# A Minibinder Against a Chromatiaceae WGR Domain

A phenylalanine in a loop, with a leucine beside it, marks one end of this binding site on a WGR domain-containing protein from Chromatiaceae. From there the site runs across β-strands bearing both hydrophobic and charged side chains.

Target sequence: MGQRWINPEKARYYRVVLEQDLFGVWNLIACWGGLHSRRGGMRVTALASLDAGVAALDGIAKRRRQRGYVPMLPPPDPSAW

Starting minibinder, 69 residues: SPHSLKSAASLKVYLNIVQLGRRYKKMSKSDALSKFDEAKEDFDKNVTNPSERKYLSKMLKKLLKKILS

Predicted complex (target, then binder):
């Protein structure tokens, strides 16, 4: 489960994925950077539940839209994840 | 750099390496090695990009050394 955004004016991306780890814990994996750069960051956040992860995704989507990011919709292919 | 991991398969393997690295000291060595083997199998089967493989293989080697130490 994941979402991708780009900011075409700034040539940057933001990407999040919800994944369950080997210990059964849900994690939010976020990564970001410039579209043409190796610079950027990545962060993993443990979640209390899948529902908490869905809520976090909704908040991220709102903030990305507010900052000029547009979603890559529909995802080119869910199997690409 | 971890931000260069683009595929879902690579991000999943990365997540599992990091989480096992945080937890292996609280597990028996046998259990930690079993989880390592699961992450290694996912890596072998599903990570195809050469630069992502190079990065994640280094992380796997470091993790194994820590578990066995």
């Amino acid at each position: 489960m994941g979402q991708r955004w780009i900011n075409p004016e700034k040539a940057r991306y933001y990407r999040v994925v919800l994944e369950q780890d080997l210990f059964g814990v849900w994690n939010l994996i976020a990564c970001w950077g410039g579209l043409h750069s190796r610079r950027g960051g990545m962060r993993v956040t443990a979640l209390a539940s899948l529902d908490a992860g869905v809520a976090a995704l909704d908040g991220i989507a709102k903030r990305r839209r507010q900052r000029g990011y547009v979603p890559m919709l529909p995802p080119p292919d869910p199997s690409a994840w | 750099s971890p931000h260069s991991l683009k595929s879902a398969a690579s991000l999943k393997v990365y997540l599992n390496i990091v989480q096992l690295g945080r937890r292996y000291k609280k597990m028996s060595k046998s259990d930690a090695l079993s989880k390592f083997d699961e992450a290694k199998e996912d890596f072998d089967k599903n990570v195809t990009n050469p630069s992502e493989r190079k990065y994640l293989s280094k992380m796997l080697k470091k993790l194994l050394k820590k578990i066995l130490s």

The binder laid its first helix across target Ile29 and Met42 and alongside the loop carrying Leu22 and Phe23, which its second helix also touched. Each variant was compared with the current lead, initially the starting design. All structures and effects on binding were predicted by computer, and none was measured.

## Lys12 to Ala, Glu38 to Ala

Binder Lys12, in the first helix, grazed target Glu19, while Glu38, in the second, rested on target Leu22. Shortening both to alanine brought a large predicted loss. No reliable complex emerged, and the loss could not be assigned to either replacement.

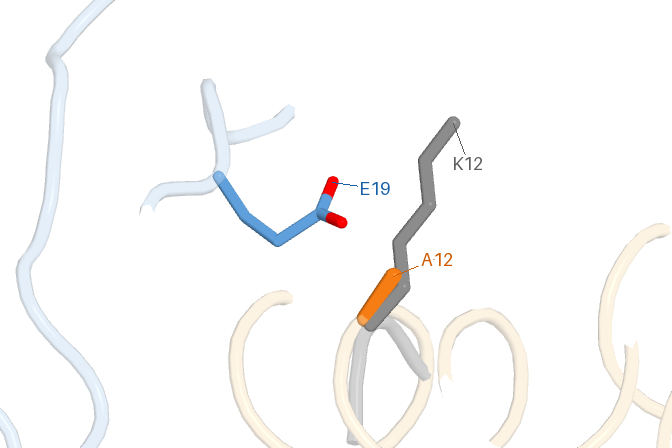
Lys12 to Ala near target Glu19, overlaid on the earlier pose, with the old side chain gray, the new one orange and target residues blue. Only one of the repeated predictions is pictured each time, with dashes for its possible hydrogen bonds; only those that persist from model to model count as bonds in the text.

## Leu11 to Trp, Lys35 to Phe

Binder Leu11, in the first helix, lay on target Ile29 and Met42. Lys35, in the second, touched target Leu22 and Phe23 and hydrogen-bonded to the Leu22 backbone. With both made aromatic, the predicted effect was strongly negative. The binder could not be placed with confidence, perhaps because tryptophan fitted poorly or because phenylalanine lacks a side-chain hydrogen-bond donor.

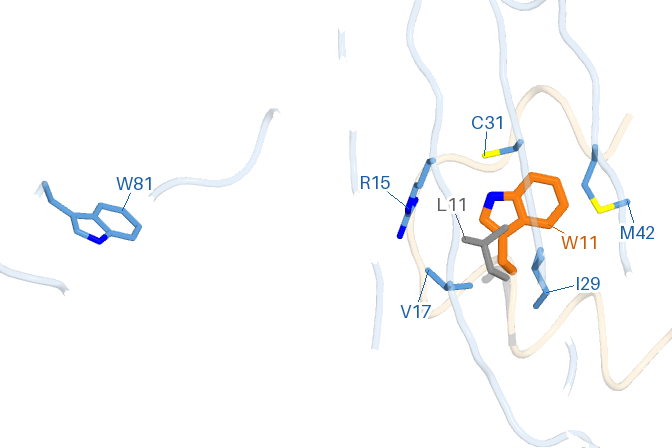
Leu11 to Trp among target Ile29, Cys31, Met42 and Trp81.

## Leu11 to Gln, Asn46 to Glu, Tyr55 to Phe

Of these binder residues, only Leu11 touched the target steadily, at Ile29 and Met42; Asn46 and Tyr55 lay in the second and third helices. A large predicted loss followed, leaving the binding mode uncertain. A polar amide on a hydrophobic patch was a plausible cause, though it was not isolated.

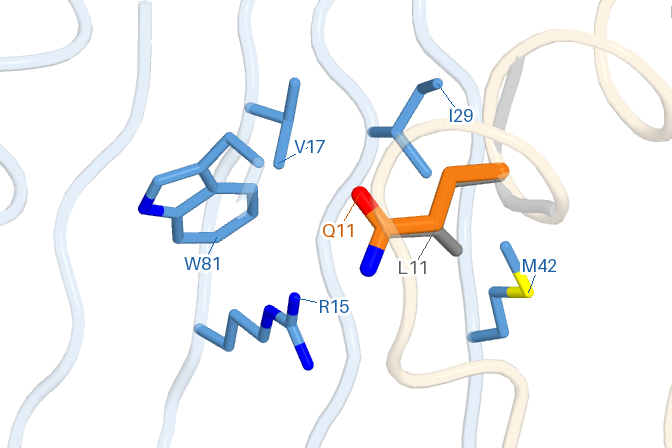
Leu11 to Gln, overlaid on the earlier pose, near target Ile29 and Met42.

## Ser1 to Tyr, Leu11 to Gln, Asn16 to Val

Binder Ser1 brushed target Arg38, Leu11 covered the hydrophobic patch, and Asn16, in the first helix, hydrogen-bonded to the target's Leu22 backbone. The predicted effect was sharply negative, with no dependable pose. Polarity may have been mismatched twice, with an amide facing hydrocarbon and a valine facing polar backbone.

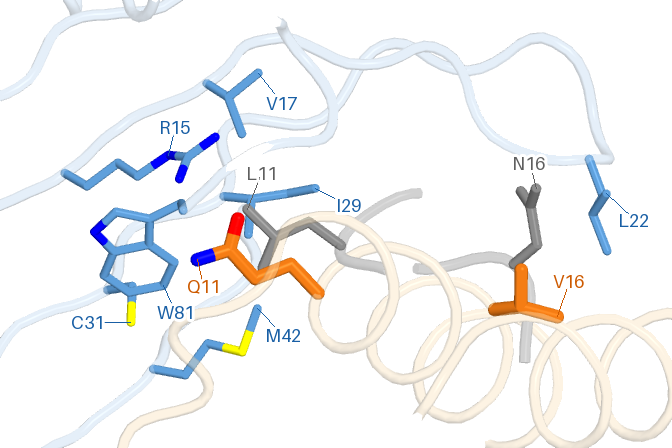
Leu11 to Gln and Asn16 to Val, with target Leu22, Ile29 and Met42.

## Lys6 to Asp, Leu20 to Tyr, Met27 to His

Lys6, in the binder's opening loop, bonded through its backbone to target Arg15, while Leu20 and Met27 leaned on target Phe23. The variant gave a predicted loss. Asp6 added salt bridges to target Arg4 and Arg15, and both new rings reached Phe23, but binder His3 and Gln19 lost some contacts. The new charge pairs apparently did not offset the other changes.

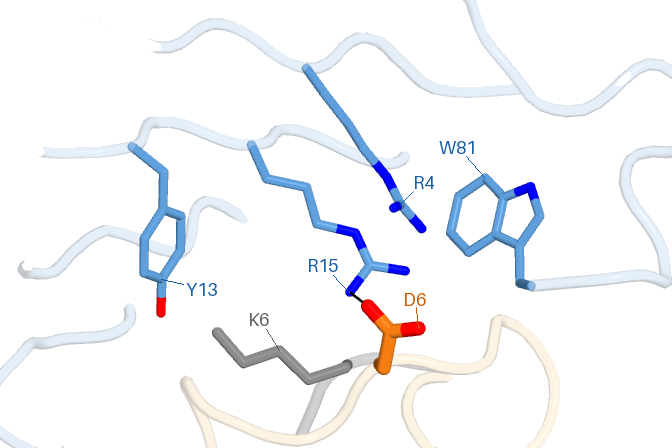
Lys6 to Asp beside target Arg4 and Arg15.

## Arg23 to Asn

Binder Arg23, late in the first helix, lay against target Phe23. Asparagine there was enough for a large predicted loss. No convincing complex remained, suggesting that a short polar side chain could not cover the ring as arginine's long stem had.

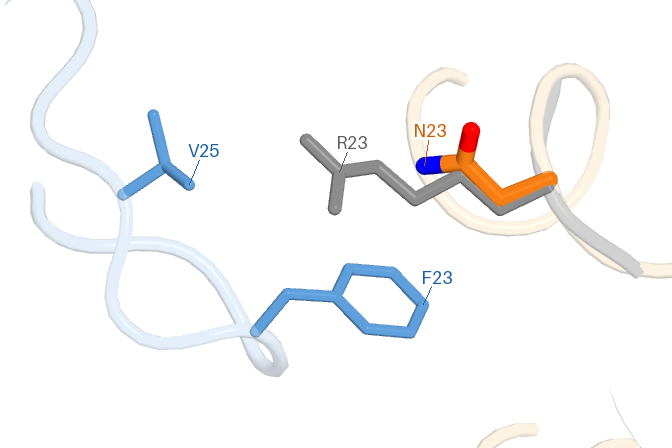
Arg23 to Asn, overlaid on the earlier pose, near target Phe23 and Val25.

## Lys6 to Glu

Binder Lys6 held target Arg15 by a backbone hydrogen bond. With glutamate, the predicted effect was strongly negative, and the pose became unreliable. The contacts did not explain this, since glutamate offers the same backbone and a charge complementary to arginine.

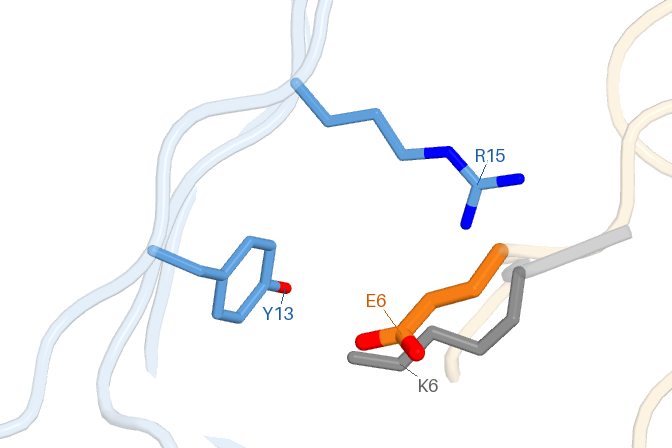
Lys6 to Glu, overlaid on the earlier pose, near target Tyr13 and Arg15.

## Gln19 to Thr

In the first helix, binder Gln19 touched target Asp21 and Phe23 and hydrogen-bonded to Asn27. Threonine produced a predicted gain, and this variant became the current lead. Thr19 kept the packing without the hydrogen bond, while binder Lys12 gained a bond to the target's Gln20 backbone, although His3 and Ala8 lost contacts. A shorter side chain may have let the helix settle more comfortably.

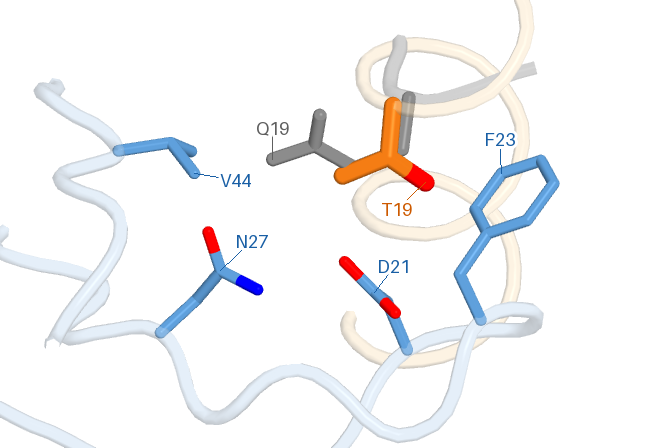
Gln19 to Thr among target Asp21, Phe23 and Asn27.

## Ala9 to Glu

Binder Ala9, early in the first helix, had no lasting contact with the target. The predicted effect of glutamate was neutral, and it was not kept. Glu9 found no steady partner either, which probably explained the tolerance.

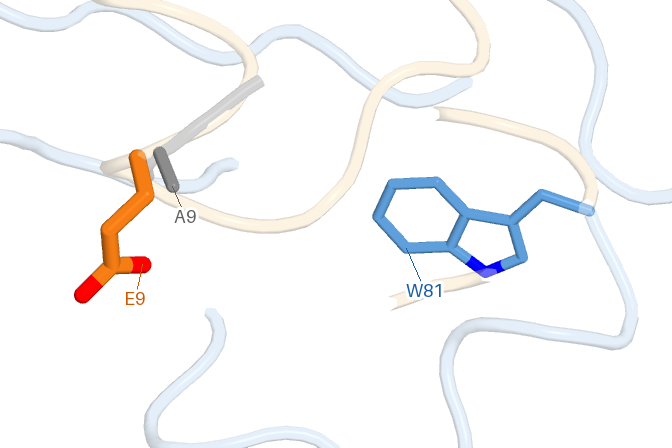
Ala9 to Glu, with target Trp81.

## Ser1 to Ala, Leu15 to Phe

Binder Ser1 only skimmed target Arg38, whereas Leu15, midway along the first helix, nestled among target Glu19, Asp21, Asn27 and Ile29. The pair of replacements caused a large predicted loss. No trustworthy pose was found, possibly because a rigid ring was too bulky for the leucine's place.

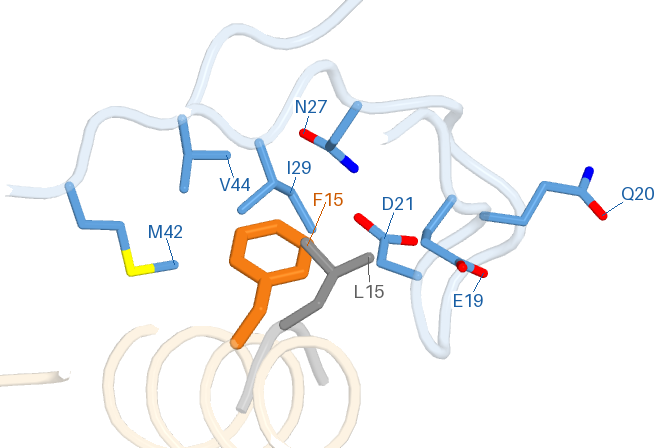
Leu15 to Phe among target Glu19, Asp21, Asn27 and Ile29.

## Leu15 to Tyr, Asn16 to Leu, Arg23 to Trp

Binder Leu15 sat on the target's strands, Asn16 bonded to its Leu22 backbone, and Arg23 flanked its Phe23. The predicted effect was heavily negative, and the binder had no well-defined placement. Crowding by the rings or removal of the asparagine amide could each have contributed.

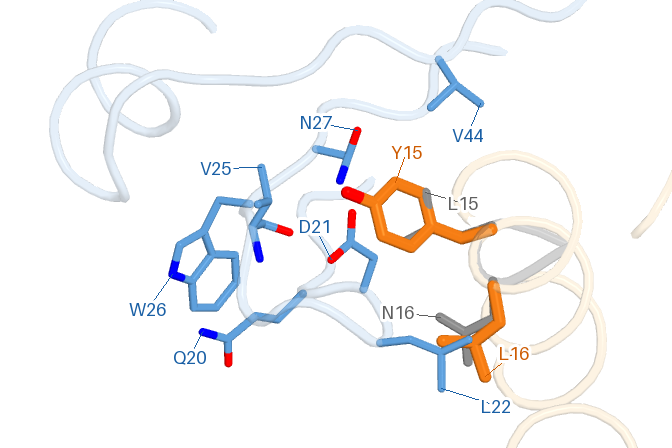
Leu15 to Tyr and Asn16 to Leu, overlaid on the earlier pose, near target Asp21, Leu22 and Asn27.

## Leu15 to Ile, Thr19 to Met

Binder Leu15 and Thr19, a helical turn apart, both touched target Asp21, with Leu15 also on Ile29 and Thr19 on Phe23. A large predicted loss resulted. Ile15 no longer reached Asp21, Met19 extended to target Asn27, and binder Glu38 left target Leu22. Altered branching at 15 or added length at 19 may have disturbed the seating of the helix.

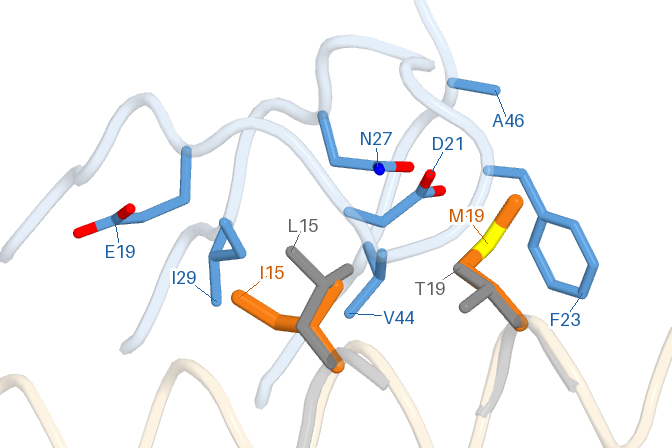
Leu15 to Ile and Thr19 to Met, with target Asp21, Phe23, Asn27 and Ile29.

## Thr19 to Lys, Ala39 to Met

Binder Thr19 met target Asp21 and Phe23, and Ala39, in the second helix, lightly touched target Leu22. Lengthening both had a strongly negative predicted effect. Without a reliable complex the cause stayed open, but either side chain might have crowded the target loop.

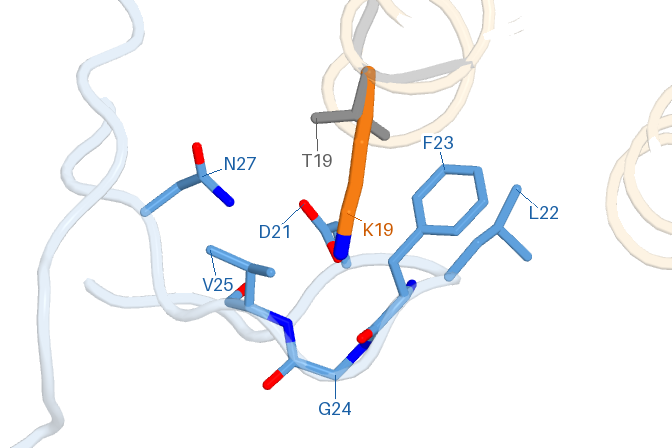
Thr19 to Lys, overlaid on the earlier pose, near target Asp21, Phe23 and Asn27.

## Ser1 to Gln, Leu15 to Val, Arg23 to Met

Binder Ser1 grazed target Arg38, Leu15 spanned target Glu19, Asp21, Asn27 and Ile29, and Arg23 lay on target Phe23. The combination yielded a predicted gain and became the current lead. Gln1 remained peripheral, Val15 kept only Asn27 and Ile29, and binder Val18 reached target Val44. Met23 stayed on Phe23, where a flexible, uncharged side chain plausibly suited the ring, although this variant could not apportion the credit.

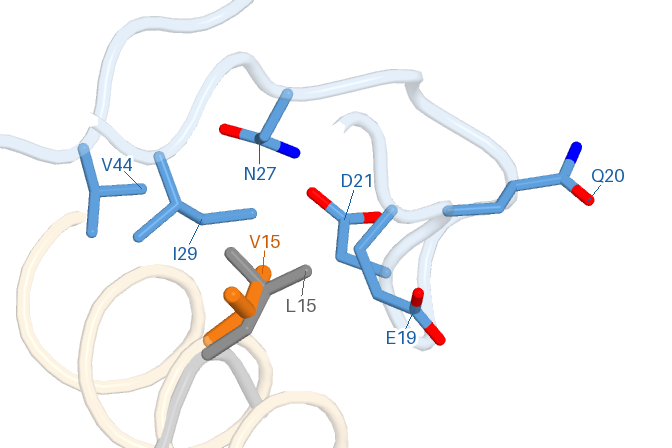
Leu15 to Val, with target Glu19, Asp21, Asn27 and Ile29.

## Thr19 to Ala

Binder Thr19 still rested on target Asp21 and Phe23. Alanine left predicted binding essentially unchanged, so the current lead stood. Ala19 kept those contacts, binder Leu20 met Phe23, and binder Arg22 bonded to target Asn27, but binder Lys6 approached the like charge of target Arg15. These changes may have cancelled out.

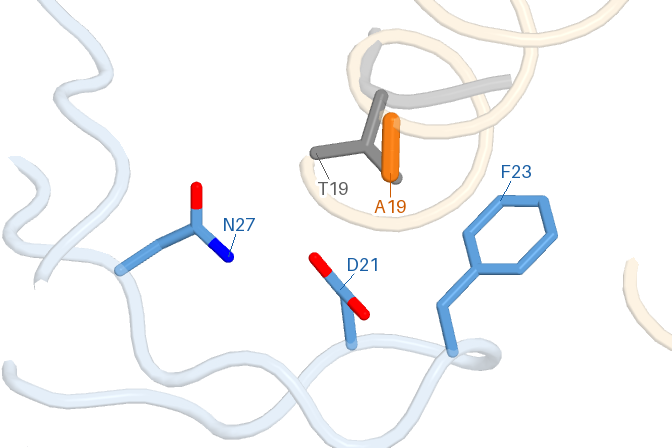
Thr19 to Ala beside target Asp21, Phe23 and Asn27.

## Val15 to Leu, Met23 to Arg

Binder Val15 touched target Asn27 and Ile29, and Met23 touched target Phe23. Restoring both starting residues led to a large predicted loss. Leu15 regained target Glu19 and Asp21, and Arg23 stayed on Phe23, but binder Leu5 and Lys12 lost hydrogen bonds and Val18 left target Val44. Either methionine suited the ring better, or leucine fitted poorly in this setting.

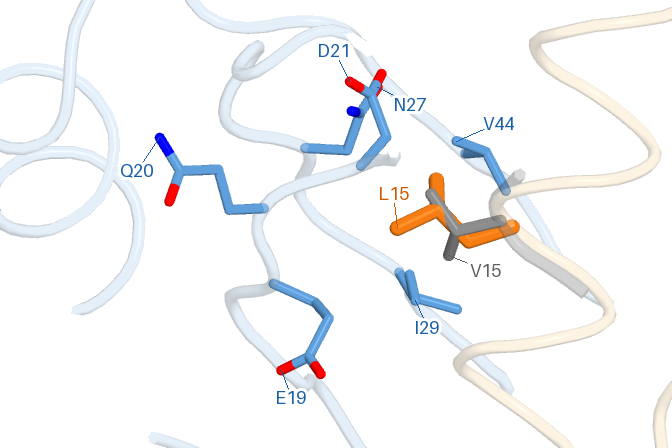
Val15 to Leu among target Glu19, Asp21, Asn27 and Ile29.

## Val15 to Leu, Thr19 to Ala

Binder Val15 lay on target Asn27 and Ile29, next to Thr19 on target Asp21 and Phe23. The predicted effect was positive, making this variant the current lead. Leu15 added target Glu19 and Asp21, Ala19 kept its partners, and binder Leu11 reached Ile29. The backbone of binder Leu5 and Lys6 bonded to target Trp81, while Lys6 released target Arg15.

Because alanine alone had been neutral, leucine appeared helpful in the company of Ala19 and Met23. The smaller neighbor may have made room for it.

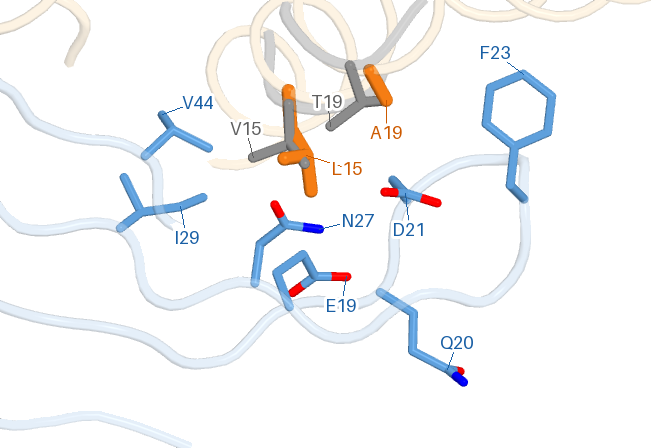
Val15 to Leu and Thr19 to Ala, with target Glu19, Asp21, Phe23 and Ile29.

## Leu11 to Ser

Binder Leu11 now sat among target Ile29, Met42 and Trp81. Serine brought a large predicted loss. It made only glancing contacts, and the binder shifted, rearranging the contacts of its opening loop around target Arg38. Serine was probably too small and polar to anchor the helix on this patch.

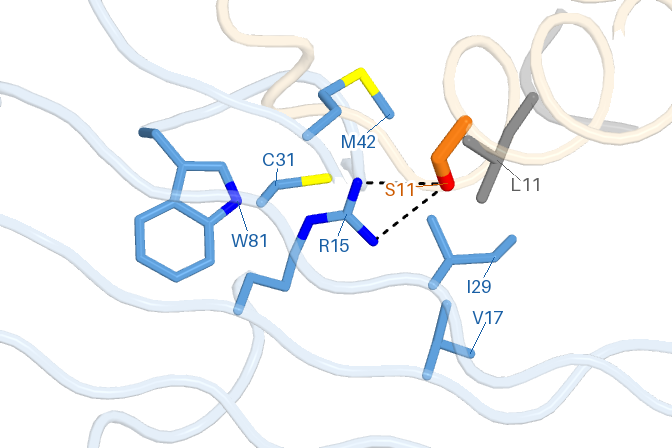
Leu11 to Ser among target Ile29, Met42 and Trp81.

## Leu11 to Trp

The same binder leucine, against target Ile29, Met42 and Trp81, was replaced by tryptophan. The predicted effect was strongly negative. Trp11 kept Ile29 and Met42 and reached target Cys31, but it did not pack against Trp81, which also lost its bond to binder Leu5. The larger ring may have displaced the target's C-terminal tryptophan.

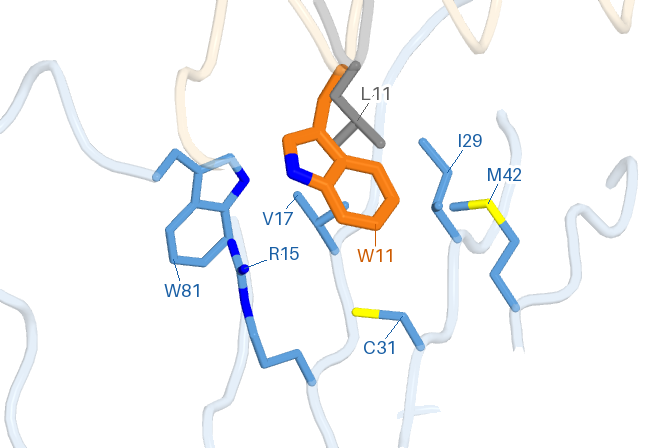
Leu11 to Trp, with target Ile29, Cys31, Met42 and Trp81.

## The overall best design

The best design carried Ser1 to Gln, Gln19 to Ala and Arg23 to Met. It showed a large predicted gain over the start and had a confidently modelled interface.

Final sequence: QPHSLKSAASLKVYLNIVALGRMYKKMSKSDALSKFDEAKEDFDKNVTNPSERKYLSKMLKKLLKKILS

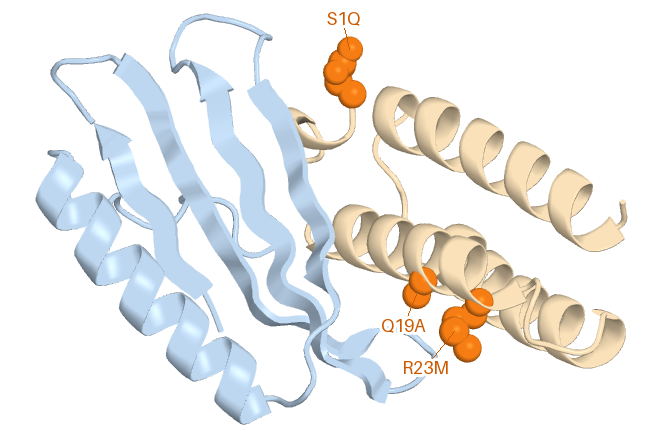
The final complex, with the target pale blue, the binder pale orange and side chains that differ from the start as orange spheres.

## What this target wants from a binder

The predictions favored a helix with closely sized hydrophobic side chains on the target's strands. Binder position 11 did best with leucine against target Ile29, Met42 and Trp81, and both serine and tryptophan were costly. Position 15, over target Asn27 and Ile29, accepted leucine or valine depending on its neighbors, and position 19 preferred a small residue. Leu15 with Ala19 was the best pairing tried.

At the target's Leu22 and Phe23 loop, the favored designs placed a long, flexible side chain at binder position 23, preferably methionine, alongside Leu20, Met27 and Lys35. They also retained Asn16 for its bond to the target backbone, though that residue was never replaced alone.

The predictions argued against asparagine at binder position 23 and against acidic residues at 6, despite the target arginines nearby. On the weaker evidence of combined replacements, they also disfavored aromatic rings at 15 and lysine or methionine at 19.